# Substitutions in a nanobody against a bacterial ABM domain-containing protein

The target, a bacterial ABM domain-containing protein: MTSRVYVLAQFKPKAGKEAELFNVLKSLEPDSYREEGCIQYMLTRQIDHPSATRNDYPIVFNEIWQDAESWAAHGRRKQIQHFFNSQVKDPAGLVEDAIVTAYSDEGYDYDAPCFDV

The starting nanobody, numbered sequentially rather than by an antibody scheme: DVQLVESGGGLVQPGGSLRLSCAASGFDIEFSGMGWFRQAPGKEREFIGAIQVLYDLTYYADSEQGRFTISRDNSKNTLYLQMNSLRPEDTAVYYCAKHENQVSKKFGESYFDYWGQGTLVTVSS

Predicted complex (target, then binder):
């Protein structure tokens, strides 16, 4: 049994570029969702909510991968590498900074009942 | 445990070349941001360059003027620094470091959470 990998890819846009960056990142969803081992690949935007702390990274990909190998394969795709080269590395790119964090479900059995109702 | 071990330092004449290695253990460099720093005697630690390994995105301090190249071998879990056209001013202890985040563009010393012990490079006639 392999552990699923939950990934938060968090993006800080350059000033005034949030909407444009959101659209560029959104364009990555269709082909990424079709990758072998992709369980979830969903772009979200930070909201203002009194029970939530704001941070400087308002645009987040919420990703779930079957295993670390499928996540690595995602990172090697030409479309993904092109995004990082053109938007993160290039001084004319839309990204000021990014943070990627990963979490294990530690082999949770998704076919087992959680609770009797 | 995360460990970084630099090697390849030594004495070299001005104009020479040297390749430093940084053997990593306890994590996979492929999914990491990695950097090189140096510290000359009596000076503060200085950023040389960094790599976001998975995307092969390299960054260099302006002061290096294209003389240094960062590379890696993922199968050996090893980072490299190729230094060419060495000068006496390049004499320093060279450190590799692991960034707290694989894709961040913030390269201040405080953003690196693990450090090697360093390897001494001496450039002298």
């Amino acid at each position: 049994m392999t552990s699923r990998v939950y990934v938060l890819a968090q993006f800080k846009p350059k000033a005034g570029k949030e909407a444009e960056l959101f659209n560029v990142l959104k364009s990555l969803e269709p082909d990424s969702y079709r990758e072998e081992g992709c369980i979830q690949y969903m772009l979200t935007r930070q909201i203002d909510h009194p029970s939530a702390t704001r941070n400087d990274y308002p645009i987040v990909f919420n990703e779930i991968w079957q295993d670390a190998e499928s996540w690595a394969a995602h990172g090697r795709r030409k479309q993904i590498q092109h995004f990082f080269n053109s938007q993160v590395k290039d001084p004319a790119g839309l990204v000021e900074d990014a943070i990627v964090t990963a979490y294990s479900d530690e082999g949770y059995d998704y076919d087992a009942p959680c609770f009797d109702v | 445990d995360v460990q970084l071990v630099e090697s390849g330092g030594g004495l070299v004449q001005p104009g020479g070349s040297l390749r430093l290695s940084c053997a990593a253990s306890g994590f996979d460099i492929e999914f990491s941001g990695m950097g090189w720093f140096r510290q000359a005697p009596g000076k503060e630690r200085e950023f040389i360059g960094a790599i976001q390994v998975l995307y092969d995105l390299t960054y260099y301090a302006d002061s290096e003027q294209g003389r240094f190249t960062i590379s890696r071998d993922n199968s050996k879990n090893t980072l490299y620094l190729q230094m060419n056209s060495l000068r006496p001013e390049d004499t320093a202890v060279y450190y590799c470091a692991k960034h707290e985040n694989q894709v961040s563009k913030k390269f201040g010393e405080s953003y690196f959470d693990y450090w090697g012990q360093g390897t001494l490079v001496t450039v002298s006639s």

All structures and effects on binding here are computed, not measured by experiment.

## Y to H at position 55, L to D at 57, N to R at 101

If the starting design acquires these substitutions, which direction does binding move?

Prediction: Far downward, most likely.

Binder Y55 and L57 originally share target F84, while binder N101 hydrogen-bonds to the backbone of target V100. The mutant cannot be placed reliably, perhaps because polar and charged replacements cover an aromatic ring poorly. The start remains the working design.

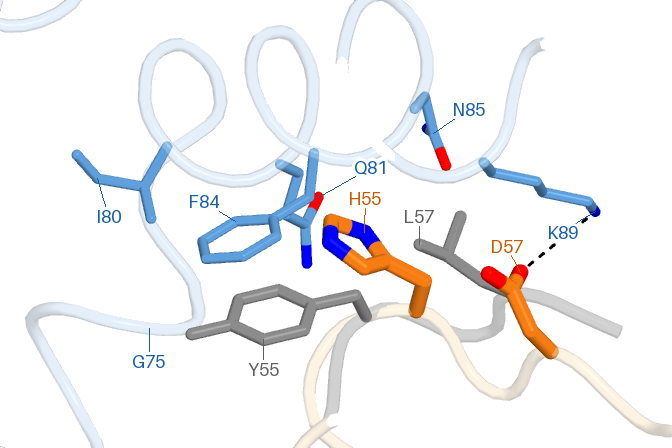
Y to H at 55 and L to D at 57 near target G75, F84 and K89, with old side chains gray, new ones orange and target residues blue. Dashes in these pictures mark polar contacts in a single prediction; the discussion ignores those that don't recur across predictions.

## Q to L at position 102, Y to E at 111

Does this pair weaken or strengthen binding to the target?

Prediction: It strengthens binding, and both substitutions join the working design.

Binder Q102 rests against target V100; leucine also reaches target W71. A nonpolar side chain plausibly suits these hydrophobic neighbours, although binder N101 and K105 each lose a hydrogen bond. Binder position 111 has no lasting contact either way, but may contribute indirectly.

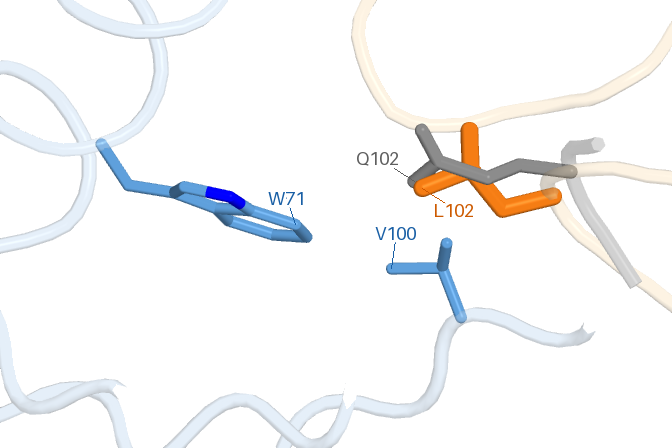
Q to L at 102 beside target W71 and V100.

## Y to W at position 55, T to Q at 58

Do these substitutions make the nanobody a better binder?

Prediction: No, a worse one.

Tryptophan keeps the tyrosine's contacts with target G75, I80 and F84, adds Q81, and hydrogen-bonds to G75 and N85. However, binder position 58 loses its backbone hydrogen bond to target K89, and binder F31 leaves target A68. Accommodating the larger ring may displace neighbouring loop residues.

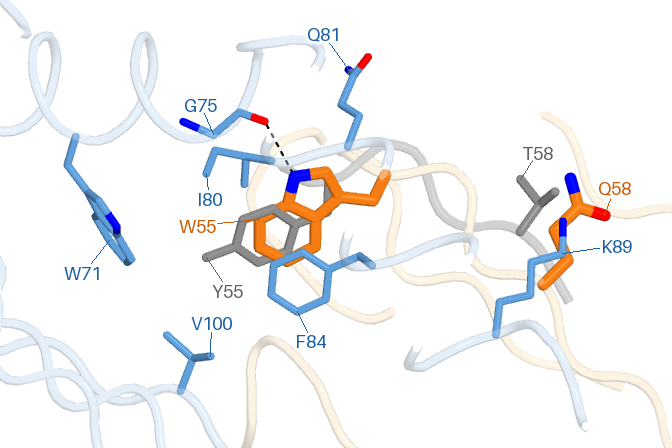
Y to W at 55 and T to Q at 58 with target G75, I80, F84 and K89.

## G to A at position 33, V to L at 53, Y to F at 55, V to L at 103

Do these substitutions render the binder less effective?

Prediction: Yes, less effective.

Binder F55 still meets target G75, I80 and F84, and binder L103 still meets target F84, A98 and V100. Positions 33 and 53 make no steady contact before or after. The contacts leave this loss unexplained.

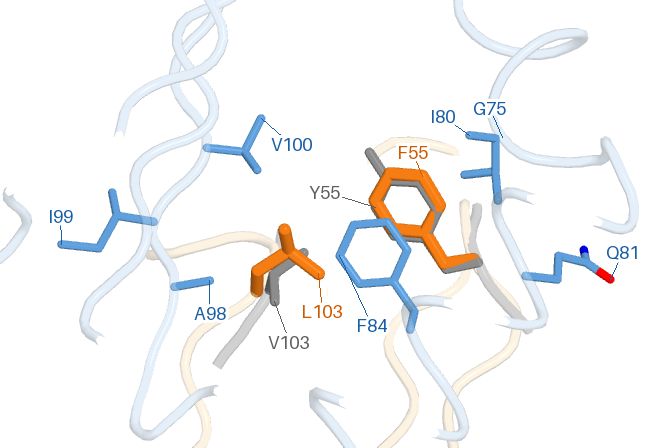
Y to F at 55 and V to L at 103 with target I80, F84, A98 and V100.

## L to Y at position 54, Y to H at 55

What does this pair do to the interaction?

Prediction: It loosens the interaction greatly.

Binder L54 lies against target W71, A72 and G75, with binder Y55 extending the patch to target I80 and F84. No dependable arrangement emerges for the mutant. Tyrosine may fit the leucine's site badly, while histidine offers less hydrophobic surface.

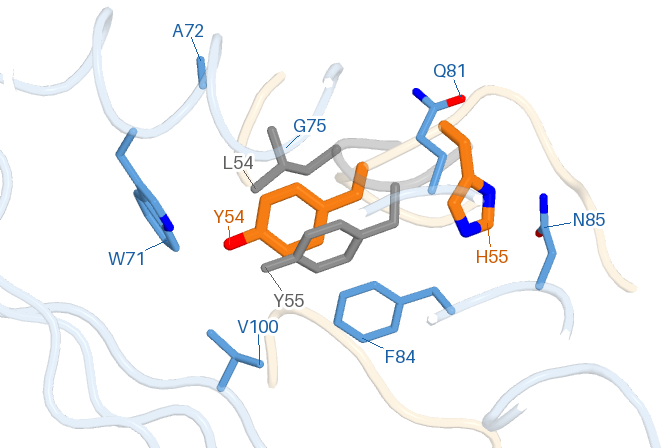
L to Y at 54 and Y to H at 55 near target W71, A72, G75 and F84.

## E to Y at position 30, K to Y at 105

Suppose the working design acquires both tyrosines: which way does binding move?

Prediction: Sharply downward, most likely.

Binder E30 forms a salt bridge with target R76, and binder K105 hydrogen-bonds to the backbone of target V88 and V95. The mutant's placement is uncertain. Neutral tyrosine cannot form that salt bridge, and probably cannot imitate lysine's ammonium group among backbone carbonyls.

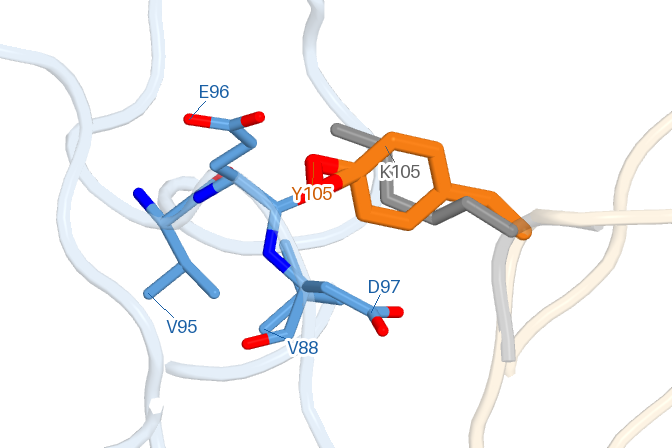
K to Y at 105 beside target V88, V95, E96 and D97.

## D to N at position 56, T to I at 58, E to P at 109

Does this trio weaken or strengthen binding?

Prediction: It strengthens binding, and all three are carried forward.

Binder I58 keeps the hydrogen bond to target K89, which uses the binder's backbone and so needs no threonine hydroxyl. Binder N56 grazes target N85 as well as Q81, binder V103 loses target F84, and position 109 still has no steady contact. These contacts hardly explain the gain; proline might stiffen CDR3, or shedding two negative charges might help.

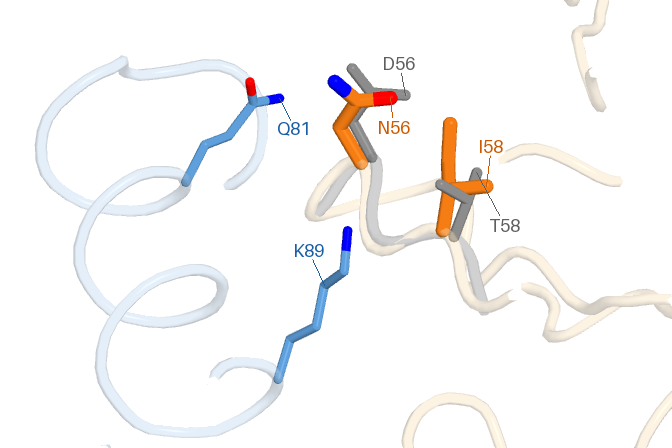
D to N at 56 and T to I at 58 near target Q81 and K89.

## L to N at position 54, Y to F at 59, V to L at 103, S to G at 104

Is this mutant a better binder than the working design?

Prediction: No, a much worse one.

Beforehand, binder L54 covers target W71, A72 and G75, binder Y59 leans on target K89, and binder V103 touches target A98 and V100. Binder S104 has no stable partner. The mutant yields no trustworthy complex. Asparagine may be too polar for its patch, and glycine may slacken CDR3.

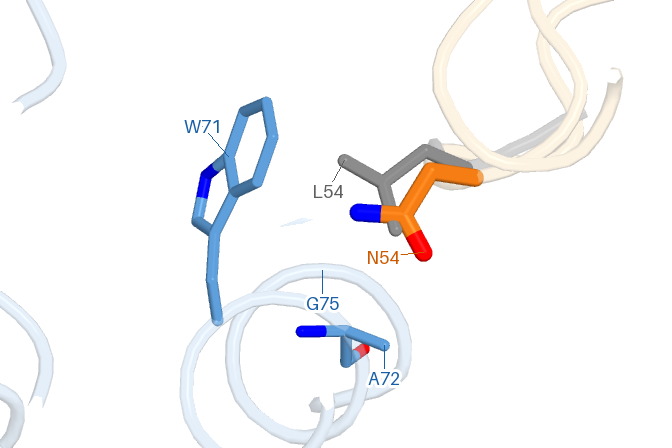
L to N at 54 beside target W71, A72 and G75.

## Y to R at position 55, L to V at 57, S to L at 104, K to R at 105

Does this combination leave the binder less effective?

Prediction: Yes, far less effective.

It alters binder Y55 and L57, which flank target F84, and binder K105, which bonds to the backbone of target V88, V95 and E96. The new contacts are unresolved. Charge at 55 and a shorter side chain at 57 could spoil the hydrophobic fit, while arginine at 105 keeps lysine's charge but changes its geometry.

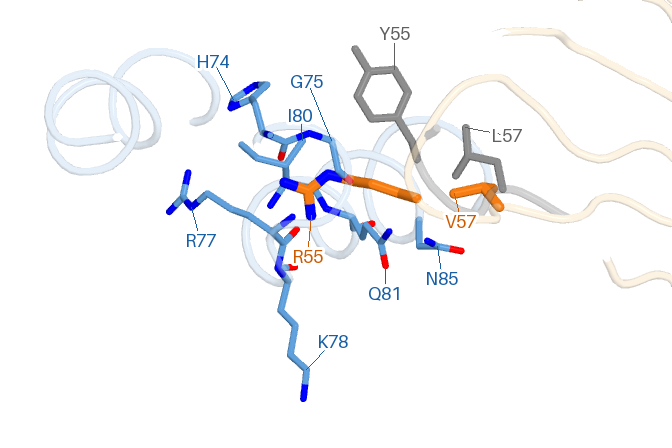
Y to R at 55 and L to V at 57, laid onto the working design's pose near target G75, I80 and N85.

## N to D at position 56, I to T at 58, E to K at 100, L to Q at 102

What do these substitutions do to the interaction?

Prediction: They loosen it.

Three restore starting residues, yet their partners stay the same: even binder Q102 touches target W71 and V100. Binder position 100 has no steady contact, and binder L54 gains a backbone hydrogen bond to target Q81. Contacts alone do not explain the decline, though leucine may suit the hydrophobic surface better than glutamine.

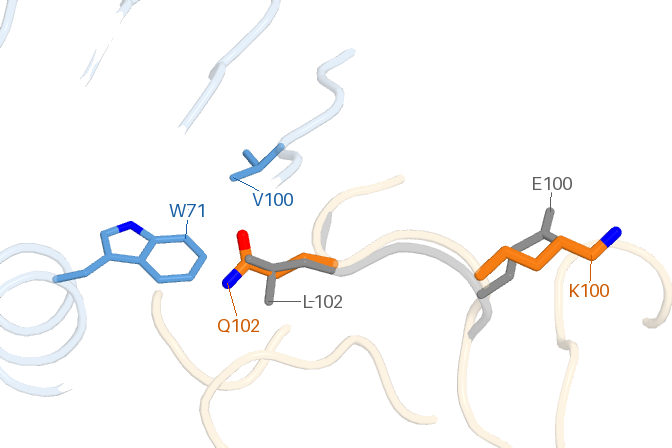
Binder L to Q at 102 and E to K at 100, with target W71 and V100.

## M to L at position 34, E to K at 100, F to Y at 112

If the working design takes on these three, where does binding move?

Prediction: Probably nowhere; it stays about flat.

None of these binder positions consistently touches the target, before or after. The working design is unchanged.

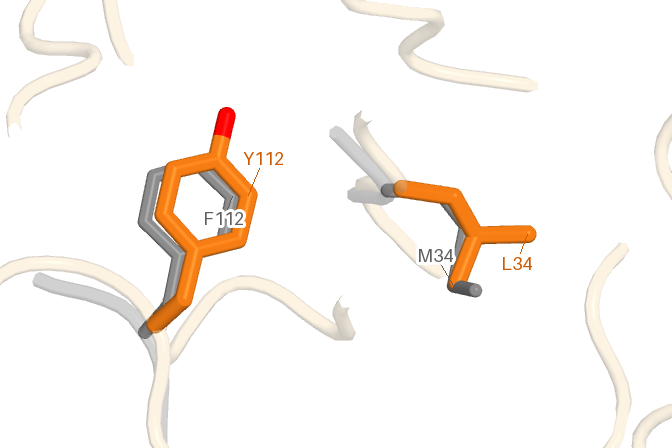
M to L at 34 and F to Y at 112, with no target residue close enough to draw.

## M to L at position 34, Q to D at 52, E to K at 100, F to Y at 112

Do these four weaken or strengthen binding?

Prediction: They strengthen it, and all enter the working design.

Only Q to D at position 52 distinguishes this mutant from the previous one, so it earns the credit in this background. None of the four positions makes a lasting contact. Aspartate might act through loop shape or longer-range electrostatics.

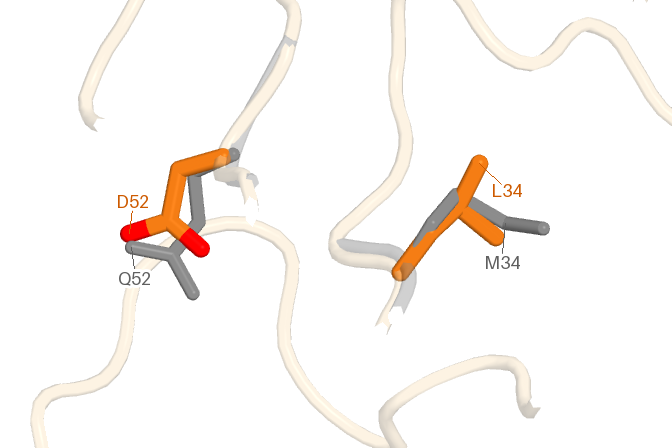
M to L at 34 and Q to D at 52, with no target residue near enough to show.

## V to F at position 103, K to W at 105, K to D at 106

Do these CDR3 substitutions make a better binder?

Prediction: No, a far worse one.

Binder V103 sits against target V100, binder K105 bonds to the backbone of target V88 and E96, and binder K106 has no regular partner. The mutant finds no convincing orientation. Two large rings may crowd the site, and losing both lysines may be costly near the target's acidic E96 and D97.

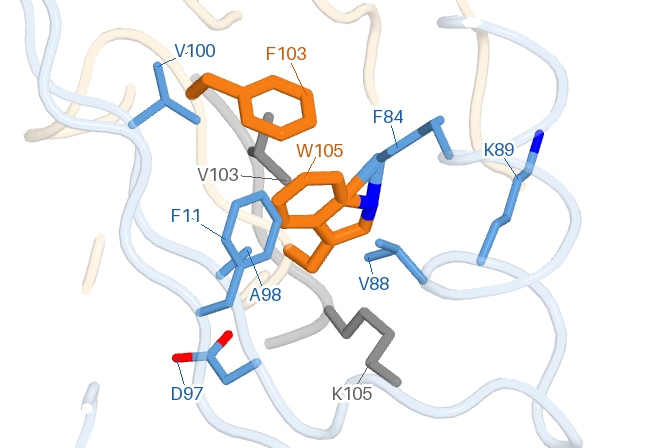
K to W at 105 and V to F at 103 with target F84, V88, D97 and V100.

## Y to V at position 55, L to G at 57, V to Y at 103

Does this set render the binder less effective?

Prediction: Yes, much less effective.

Binder Y55 and L57 together cover target G75, I80, F84 and N85. Shrinking both probably uncovers that surface, while tyrosine may be too bulky beside target V100. The modelled complex is too uncertain to confirm either idea.

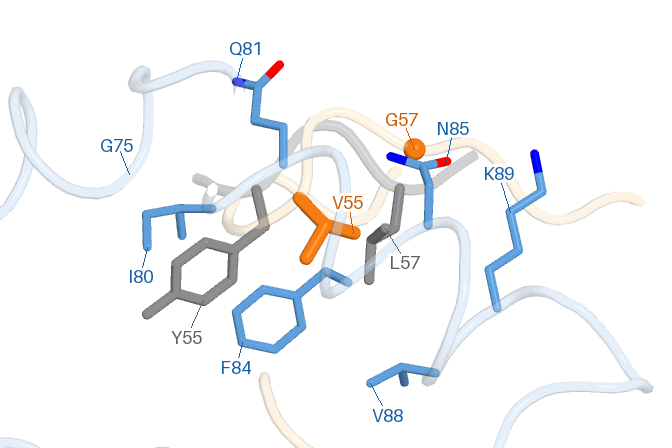
Y to V at 55 and L to G at 57, laid onto the working design's pose near target I80, F84 and N85.

## L to V at position 54, Y to R at 55

What happens to the interaction with this pair?

Prediction: It loosens severely.

Binder L54 and Y55 span a largely nonpolar surface from target W71 to F84, and their replacements cannot be positioned with confidence. Valine may fall short of leucine's reach, and arginine would bring charge onto that surface.

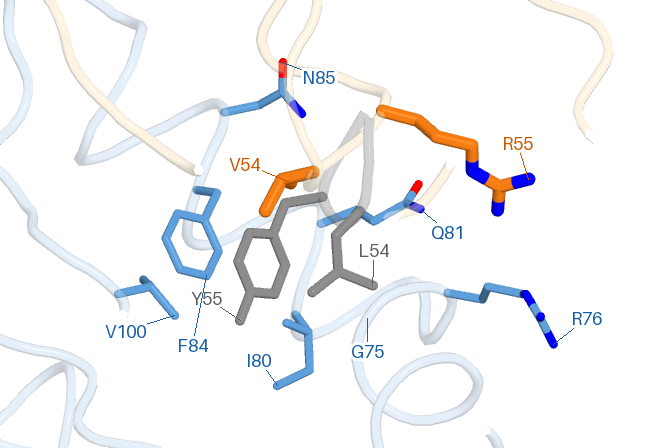
L to V at 54 and Y to R at 55, laid onto the working design's pose near target G75, R76, I80 and F84.

## V to R at position 103, K to G at 105

With these substitutions in the working design, which direction does binding move?

Prediction: Steeply downward, most likely.

Arginine replaces a small nonpolar partner of target V100, and glycine removes the side chain that bonds to the backbone of target V88 and E96. No reliable complex results, and either change could be responsible.

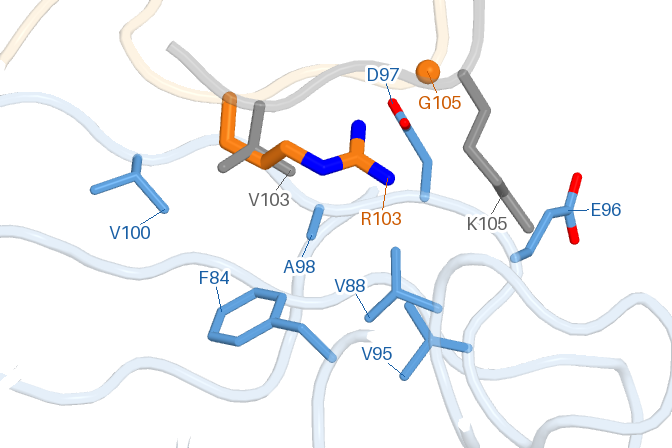
V to R at 103 and K to G at 105 with target V88, E96 and V100.

## What this target wants from a binder

The best design overall carries L34, D52, N56, I58, K100, L102, P109, E111 and Y112. It is predicted to bind far better than the start, with a confidently modelled interface.

Its sequence: DVQLVESGGGLVQPGGSLRLSCAASGFDIEFSGLGWFRQAPGKEREFIGAIDVLYNLIYYADSEQGRFTISRDNSKNTLYLQMNSLRPEDTAVYYCAKHKNLVSKKFGPSEYDYWGQGTLVTVSS

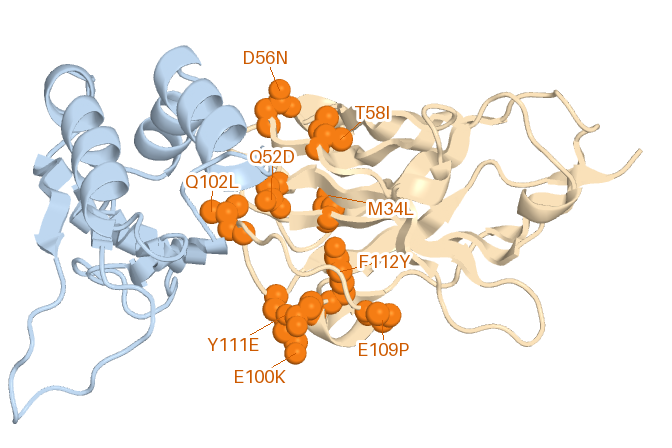
The whole final complex, target pale blue and binder pale orange, with side chains that differ from the start as orange spheres.

The predictions favor a closely fitted hydrophobic centre. On the target's helices, that means aromatic binder F31 and aliphatic L54 against target W71 and A72, and binder Y55 and L57 around target F84. Binder L102 bridges target W71 and V100, with compact binder V103 beside it.

Around this centre, they favor acidic binder E30 opposite target R76, and binder K105 donating hydrogen bonds to the target backbone. Target K89 meets binder Y59 and the backbone of binder I58. Positions without direct contact, such as binder D52, can also help.

They discourage added bulk at binder position 103, polar or smaller residues at 54 and 57, and replacing Y55 or K105, even with similar residues. Those substitutions always come with others, so their individual costs remain uncertain. Extra contacts alone do not guarantee better predicted binding.